Q: The target is NADH dehydrogenase from Thermotogae.

Target sequence: MSKVKVEICVGTTCHIMGSYALVDTLESLPSWIKEKIDYKLSPCFDVCHGHMKPPIVKVEGQYYENMTPDDLKRVIMEILERGDKI

Starting minibinder: SKVLGRFFKAVDDFLLPLIEQSDKKTTRKIIKSVVKSIFEMGEKGMSKEEFAELVAKNLSKILGKDKEELKKELMEKLKDLDEEDMEIVRKIFN

Computed backbone of the complex, before any changes:
């Protein structure tokens, strides 16, 4: 079963802007949802310096800016529903 | 700011190999420790060398790596930020 790929940027700028609240959000999801997610932590790349507003998350190859916990949950759930994974 | 971006990039370049060799729990400790050190640098008006010493000391405890080698690596990444640049950074975090 293919998992939803999530990368949370945890470089110093993204950390200051709240990236670890996003990590905590992923870790707080129900187990049946978490098992459908494969996430990793990545250093911030140049995208955080002025092109996009931190915190940055990459989900299934797509960059998302200015992410909140609610935004992250919404994006993940939409992808899971579209793929008939829930 | 352009100077702030250069500072964060230099610090993140120093952190990259450490994060690549660390699990998620250790990565969180590393990043949290370094960001705390950045705010302390601004609060206390630390020199570049004092900041690198603080970061290296704390990361040596987390990773078990040699403090002087960590300090040397961070100072190398920060070499192109002069004292005027560092004062700009410190003021942002004070």
């Amino acid at each position: 079963m293919s998992k939803v790929k999530v990368e949370i940027c945890v470089g110093t700028t993204c950390h200051i802007m709240g990236s670890y609240a996003l990590v905590d959000t992923l870790e707080s999801l129900p187990s049946w949802i978490k098992e459908k997610i494969d996430y990793k932590l990545s250093p911030c790349f140049d995208v955080c310096h002025g092109h996009m507003k931190p915190p940055i998350v990459k989900v299934e190859g797509q960059y998302y800016e200015n992410m909140t916990p609610d935004d992250l949950k919404r994006v993940i759930m939409e992808i899971l529903e579209r793929g008939d994974k829930i | 700011s352009k100077v702030l971006g250069r500072f964060f990039k230099a610090v993140d370049d120093f952190l990259l190999p450490l994060i690549e060799q660390s699990d998620k729990k250790t990565t969180r400790k590393i990043i949290k420790s370094v960001v705390k050190s950045i705010f302390e640098m601004g609060e206390k008006g630390m020199s570049k060398e004092e900041f690198a010493e603080l970061v290296a000391k704390n990361l040596s405890k987390i990773l078990g790596k040699d403090k002087e080698e960590l300090k040397k690596e961070l100072m190398e990444k920060l070499k192109d930020l002069d004292e005027e640049d560092m004062e700009i950074v410190r003021k942002i975090f004070n």

A: All the structures and outcomes discussed here are computed predictions, not laboratory measurements.

Q: In the binder's second helix, I31 rests against target H15 and Y20, and V35 against target T12, H15 and I16. What do I31R and V35Q do together?

A: The variant ranks worse, so the starting design remains the parent sequence. No reliable binding pose is predicted. Charged or polar groups may be poorly accommodated where these hydrophobic side chains sat, but the two substitutions cannot be judged separately.

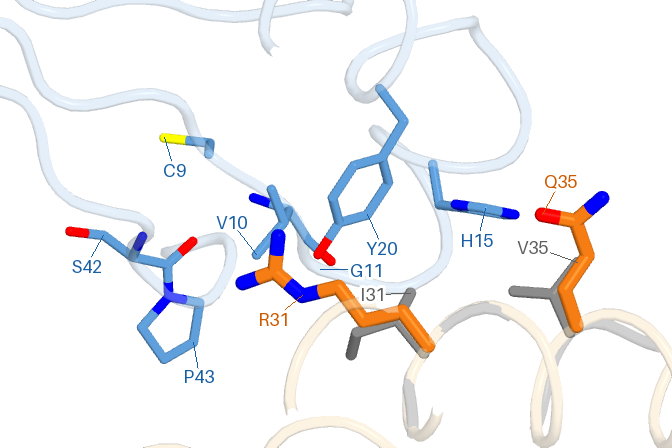
I31R and V35Q are overlaid on the parent's pose near target H15 and Y20, with old side chains gray, new ones orange and target residues blue. In every panel, a dashed line is a polar contact in that particular model; the discussion ignores those that don't recur across predictions.

Q: Binder T27, on the same helix, contacts target L41. How does T27I fare?

A: It ranks about the same and is not kept. Isoleucine still meets target L41, while binder I19 gains contact with target P43 and binder I31 loses target Y20. The gain and loss may offset each other.

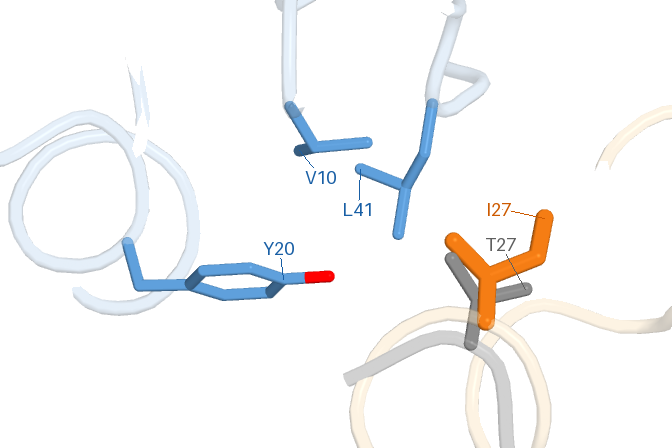
T27I is shown with target V10, Y20 and L41.

Q: What about V35T alone, at the valine touching target T12, H15 and I16?

A: That ranks worse, and valine stays. The variant cannot be placed on the target with confidence. Threonine has nearly valine's shape but swaps a methyl for a hydroxyl, which suggests that this spot prefers a nonpolar surface.

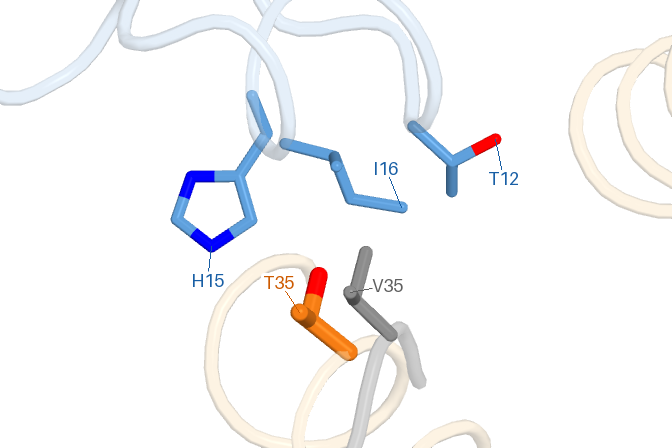
V35T appears beside target T12, H15 and I16.

Q: In the binder's first helix, F8 lies against target T12 and I16. What happens with F8M?

A: The variant ranks better and becomes the parent sequence. Methionine keeps the contact with target T12 and gives up I16. Its flexible chain may fit this space more comfortably than a rigid ring.

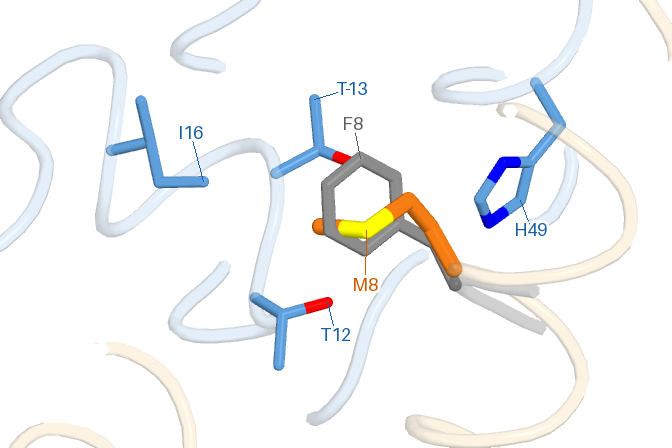
F8M is drawn with target T12, T13, I16 and H49.

Q: Binder T27 contacts target L41, and binder K32, also in the second helix, only grazes target H15. How do T27I and K32H fare together?

A: The pair ranks better, and both are carried forward. I27 meets target L41, H32 still only brushes target H15, and binder I31 loses target Y20. These contacts do not explain the gain. T27I made little difference on an earlier parent, but K32H is never tested alone, so the credit stays with the pair.

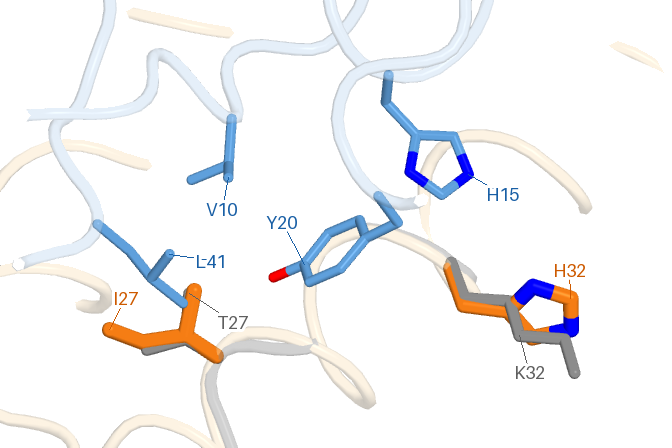
T27I and K32H are shown among target V10, H15, Y20 and L41.

Q: Further along that helix, binder V34 scarcely reaches target T12. What does V34K do?

A: It ranks far worse and is dropped. With no dependable pose, the cause is uncertain. A long, charged side chain might crowd the interface or disturb the binder's own packing.

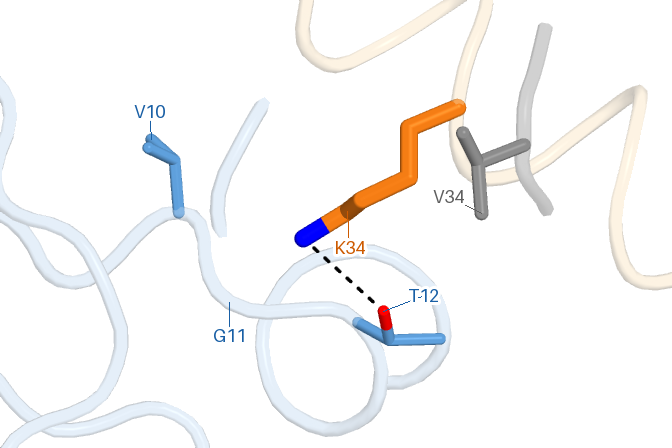
V34K is pictured with target V10, G11 and T12.

Q: Binder D12, in the first helix, touches target G11 and T12 and hydrogen bonds to both the backbone and side chain of T12. What about D12N?

A: This variant ranks far worse, so aspartate remains. The prediction settles on no clear binding arrangement. Asparagine is similar in size but replaces an acceptor oxygen with a donor group and loses the charge. The site probably favors a carboxylate that can accept both hydrogen bonds.

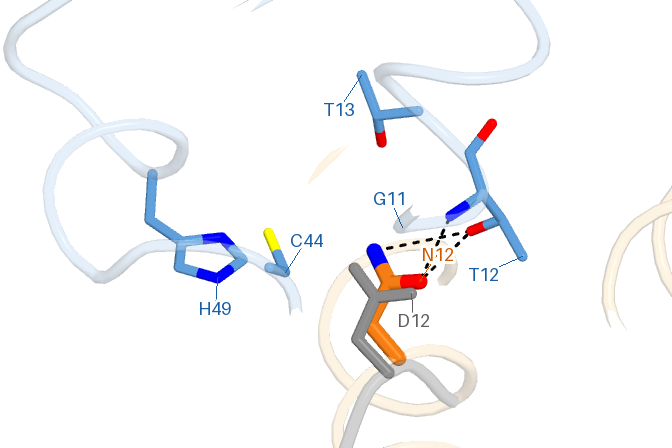
D12N is shown near target G11, T12, T13, C44 and H49.

Q: F93, in the binder's fifth helix, leans on target I16. How does F93L compare?

A: The ranking is essentially unchanged, and the parent sequence keeps phenylalanine. Leucine makes no consistent contact with the target, suggesting that the ring's contact contributes little.

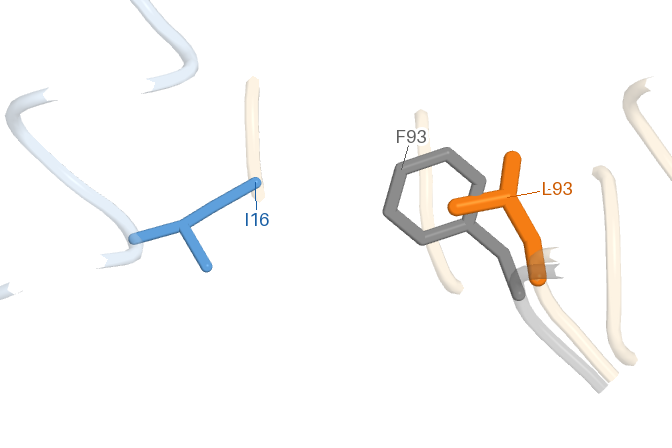
F93L is drawn with target I16.

Q: Binder M8 touches target T12. Binder R28, in the second helix, lies against target Y20, hydrogen bonds to it through its own backbone, and forms a salt bridge with target D24. What follows from M8L with R28F?

A: Together they rank far worse, and neither is kept. There is no trustworthy pose to inspect. Phenylalanine cannot form the salt bridge, a plausible cause, although M8L may contribute.

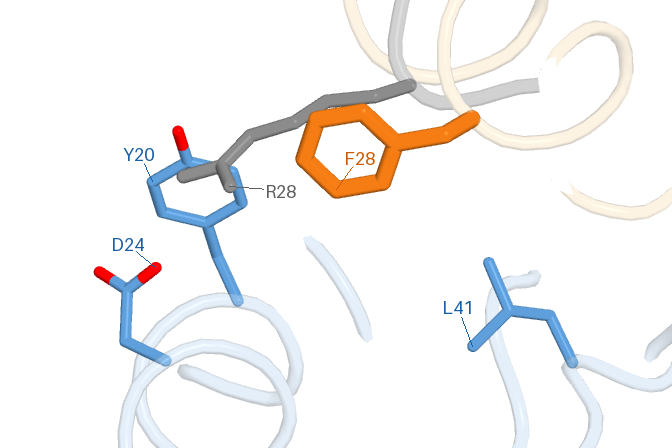
R28F is shown with target Y20, D24 and L41.

Q: And M8T alone, at that contact with target T12?

A: Threonine ranks worse, so methionine stays. Target T12 is still contacted, leaving no obvious explanation. Perhaps a slender, flexible side chain fits here better than either a short polar one or a bulky ring.

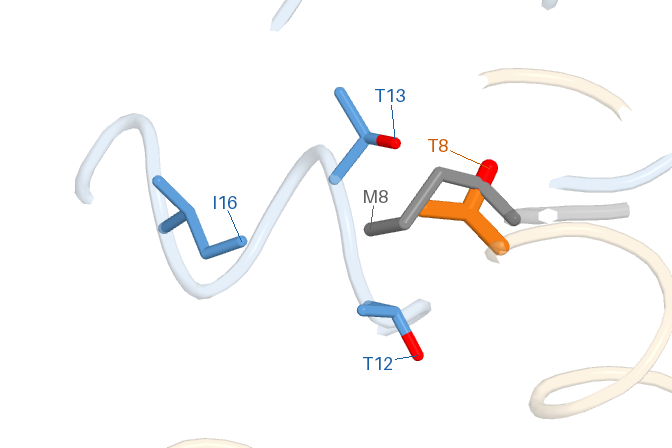
M8T appears with target T12, T13 and I16.

Q: Binder I31 now rests only on target H15. What does I31M do?

A: It ranks better and joins the parent sequence. Methionine reaches target V10, G11 and T12 instead. Binder V11 also gains contact with target T12, while binder V35 loses it. The benefit could come from the new contacts or simply from removing an awkward branched side chain.

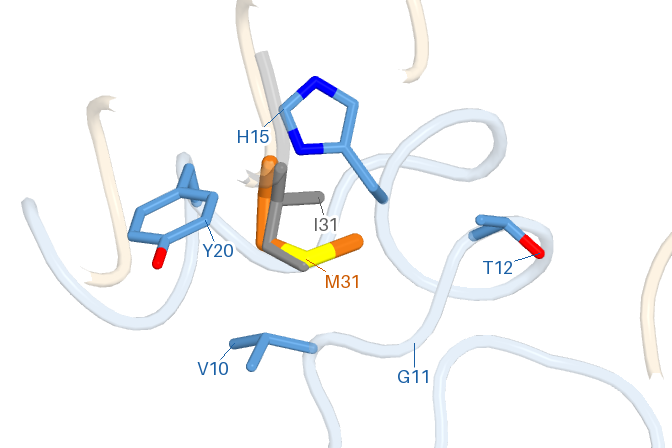
I31M is shown among target V10, G11, T12, H15 and Y20.

Q: With binder M31 against target V10, G11 and T12, what comes of M31G?

A: Glycine ranks better and is carried forward. It only skims target H15, and binder V11 loses target T12. Methionine's contacts therefore seem dispensable. Although glycine usually destabilizes helices, removing the side chain may let this helix sit more easily against the target.

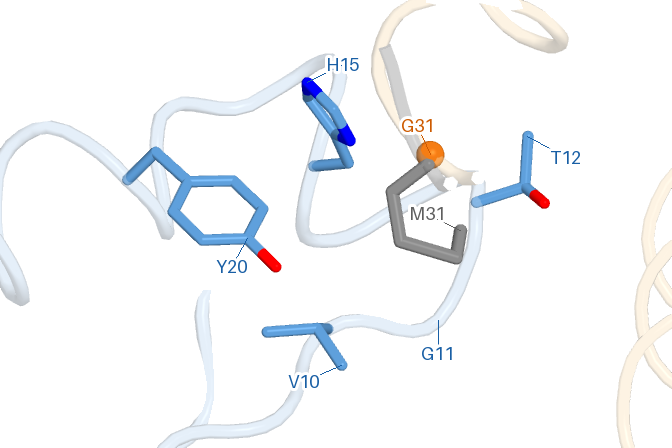
M31G is drawn beside target V10, G11, T12, H15 and Y20.

Q: Binder R28 contacts target Y20 and pairs with target D24, while binder V34 now has no stable target contact. How about R28V with V34H?

A: The combination ranks far worse and is discarded. V28 retains target Y20 without the salt bridge, and H34 grazes target T12. Target Y20 also gains a hydrogen bond from binder I27's backbone and a contact with binder H32. The missing charge pair is a likely cause, though this variant cannot separate the substitutions.

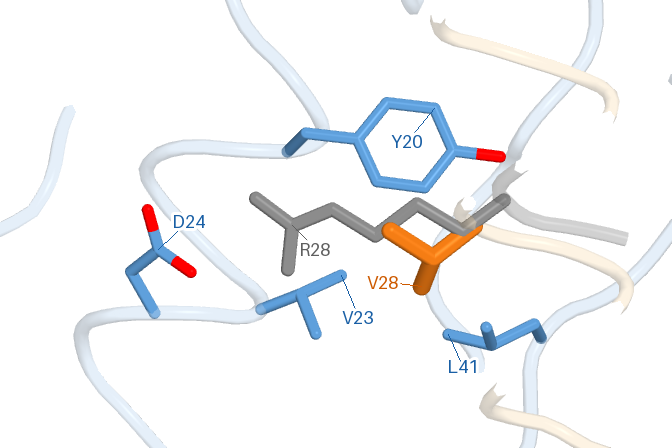
R28V is pictured with target Y20, V23, D24 and L41.

Q: What does R28Y do at the same position, facing target Y20 and D24?

A: It ranks far worse, leaving arginine in place. Tyrosine touches target Y20, and binder I27 gains a backbone hydrogen bond to that residue. Neither appears to make up for the lost salt bridge.

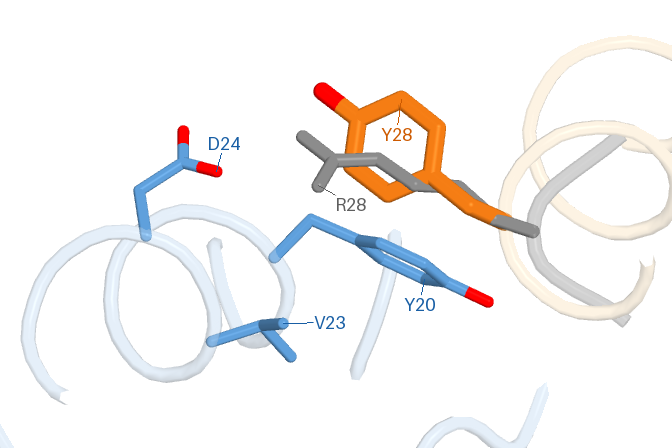
R28Y is shown with target Y20, V23 and D24.

Q: And R28V by itself, replacing the arginine that meets target Y20 and D24?

A: Valine also ranks far worse and is not kept. It preserves contact with target Y20, which binder H32 now touches too, and binder G31 gains a backbone hydrogen bond to target H15. R28V thus causes a large drop without V34H, probably because target D24 loses its partner.

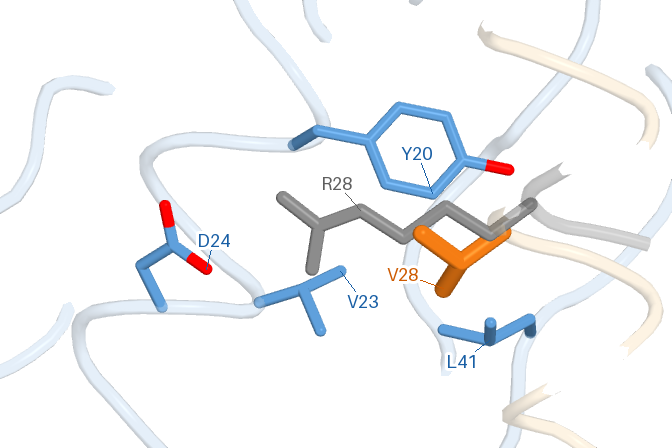
R28V appears near target Y20, V23, D24 and L41.

Q: Binder D12 touches target G11 and hydrogen bonds to target T12, while binder R28 engages target Y20 and D24. What happens with D12L and R28N?

A: The variant ranks far worse, and the parent sequence stands. No convincing pose emerges. Leucine's side chain cannot hydrogen bond and asparagine cannot form a salt bridge, so either or both could be responsible.

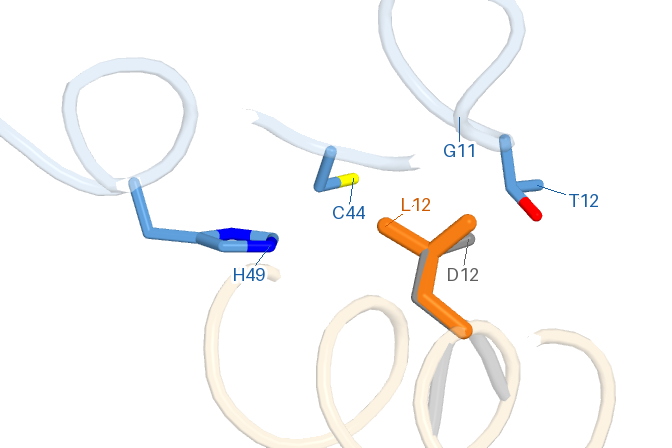
D12L is overlaid on the parent's pose beside target G11, T12, C44 and H49.

Q: Binder M8 meets target T12, and binder R28 meets target Y20 and D24. How does M8L with R28K compare?

A: It ranks worse, and neither substitution is adopted. L8 keeps target T12, K28 keeps target Y20, and binder K9 gains target H49, but the salt bridge disappears. Lysine may lack arginine's reach and geometry despite sharing its charge, though an effect of M8L cannot be excluded.

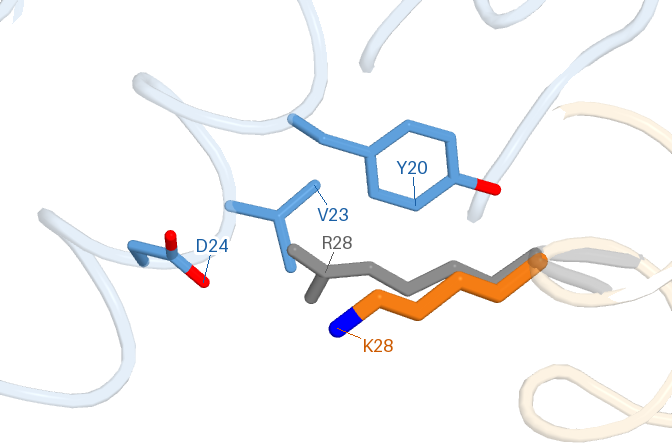
R28K is drawn with target Y20, V23 and D24.

Q: Which design is best overall?

A: The one carrying F8M, T27I, I31G and K32H. It ranks far better than the start, and its interface is predicted with confidence.

Final sequence: SKVLGRFMKAVDDFLLPLIEQSDKKTIRKIGHSVVKSIFEMGEKGMSKEEFAELVAKNLSKILGKDKEELKKELMEKLKDLDEEDMEIVRKIFN

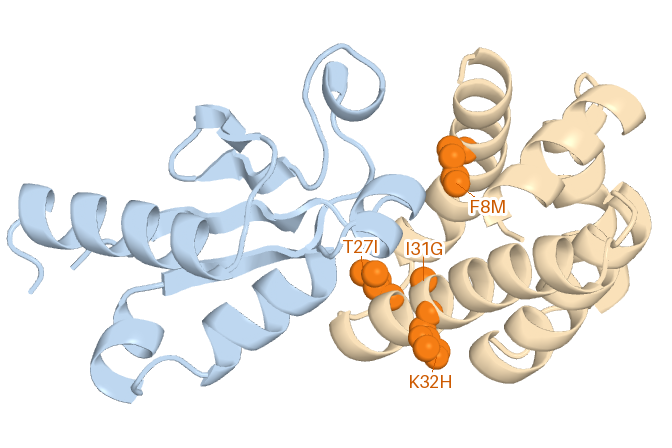
The final complex shows the target in pale blue and the binder in pale orange, with side chains that differ from the start as orange spheres.

Q: What does this target want from a binder?

A: The predictions favor two polar anchors: aspartate at binder position 12, hydrogen bonding to target T12, and arginine at 28, lying against target Y20 and pairing with target D24. Every variant that replaces either ranks worse, usually by a wide margin.

Around these, they favor flexible methionine at binder position 8 against target T12, and nonpolar valine at 35 against target H15 and I16. At 31, glycine does best of the residues tried, suggesting that room matters more there than added contacts. Binder I27, on target L41, and binder H32 are favored as a pair.

The interface also includes binder L16 on target P43, binder K24 on target Y39 and L41, and binder F39 on target I16, none of them tested by substitution. Binder F93 touches target I16 as well but tolerates leucine.

The predictions argue against lysine at binder position 34, threonine at 8 or 35, and giving up either anchor, even for a similar side chain.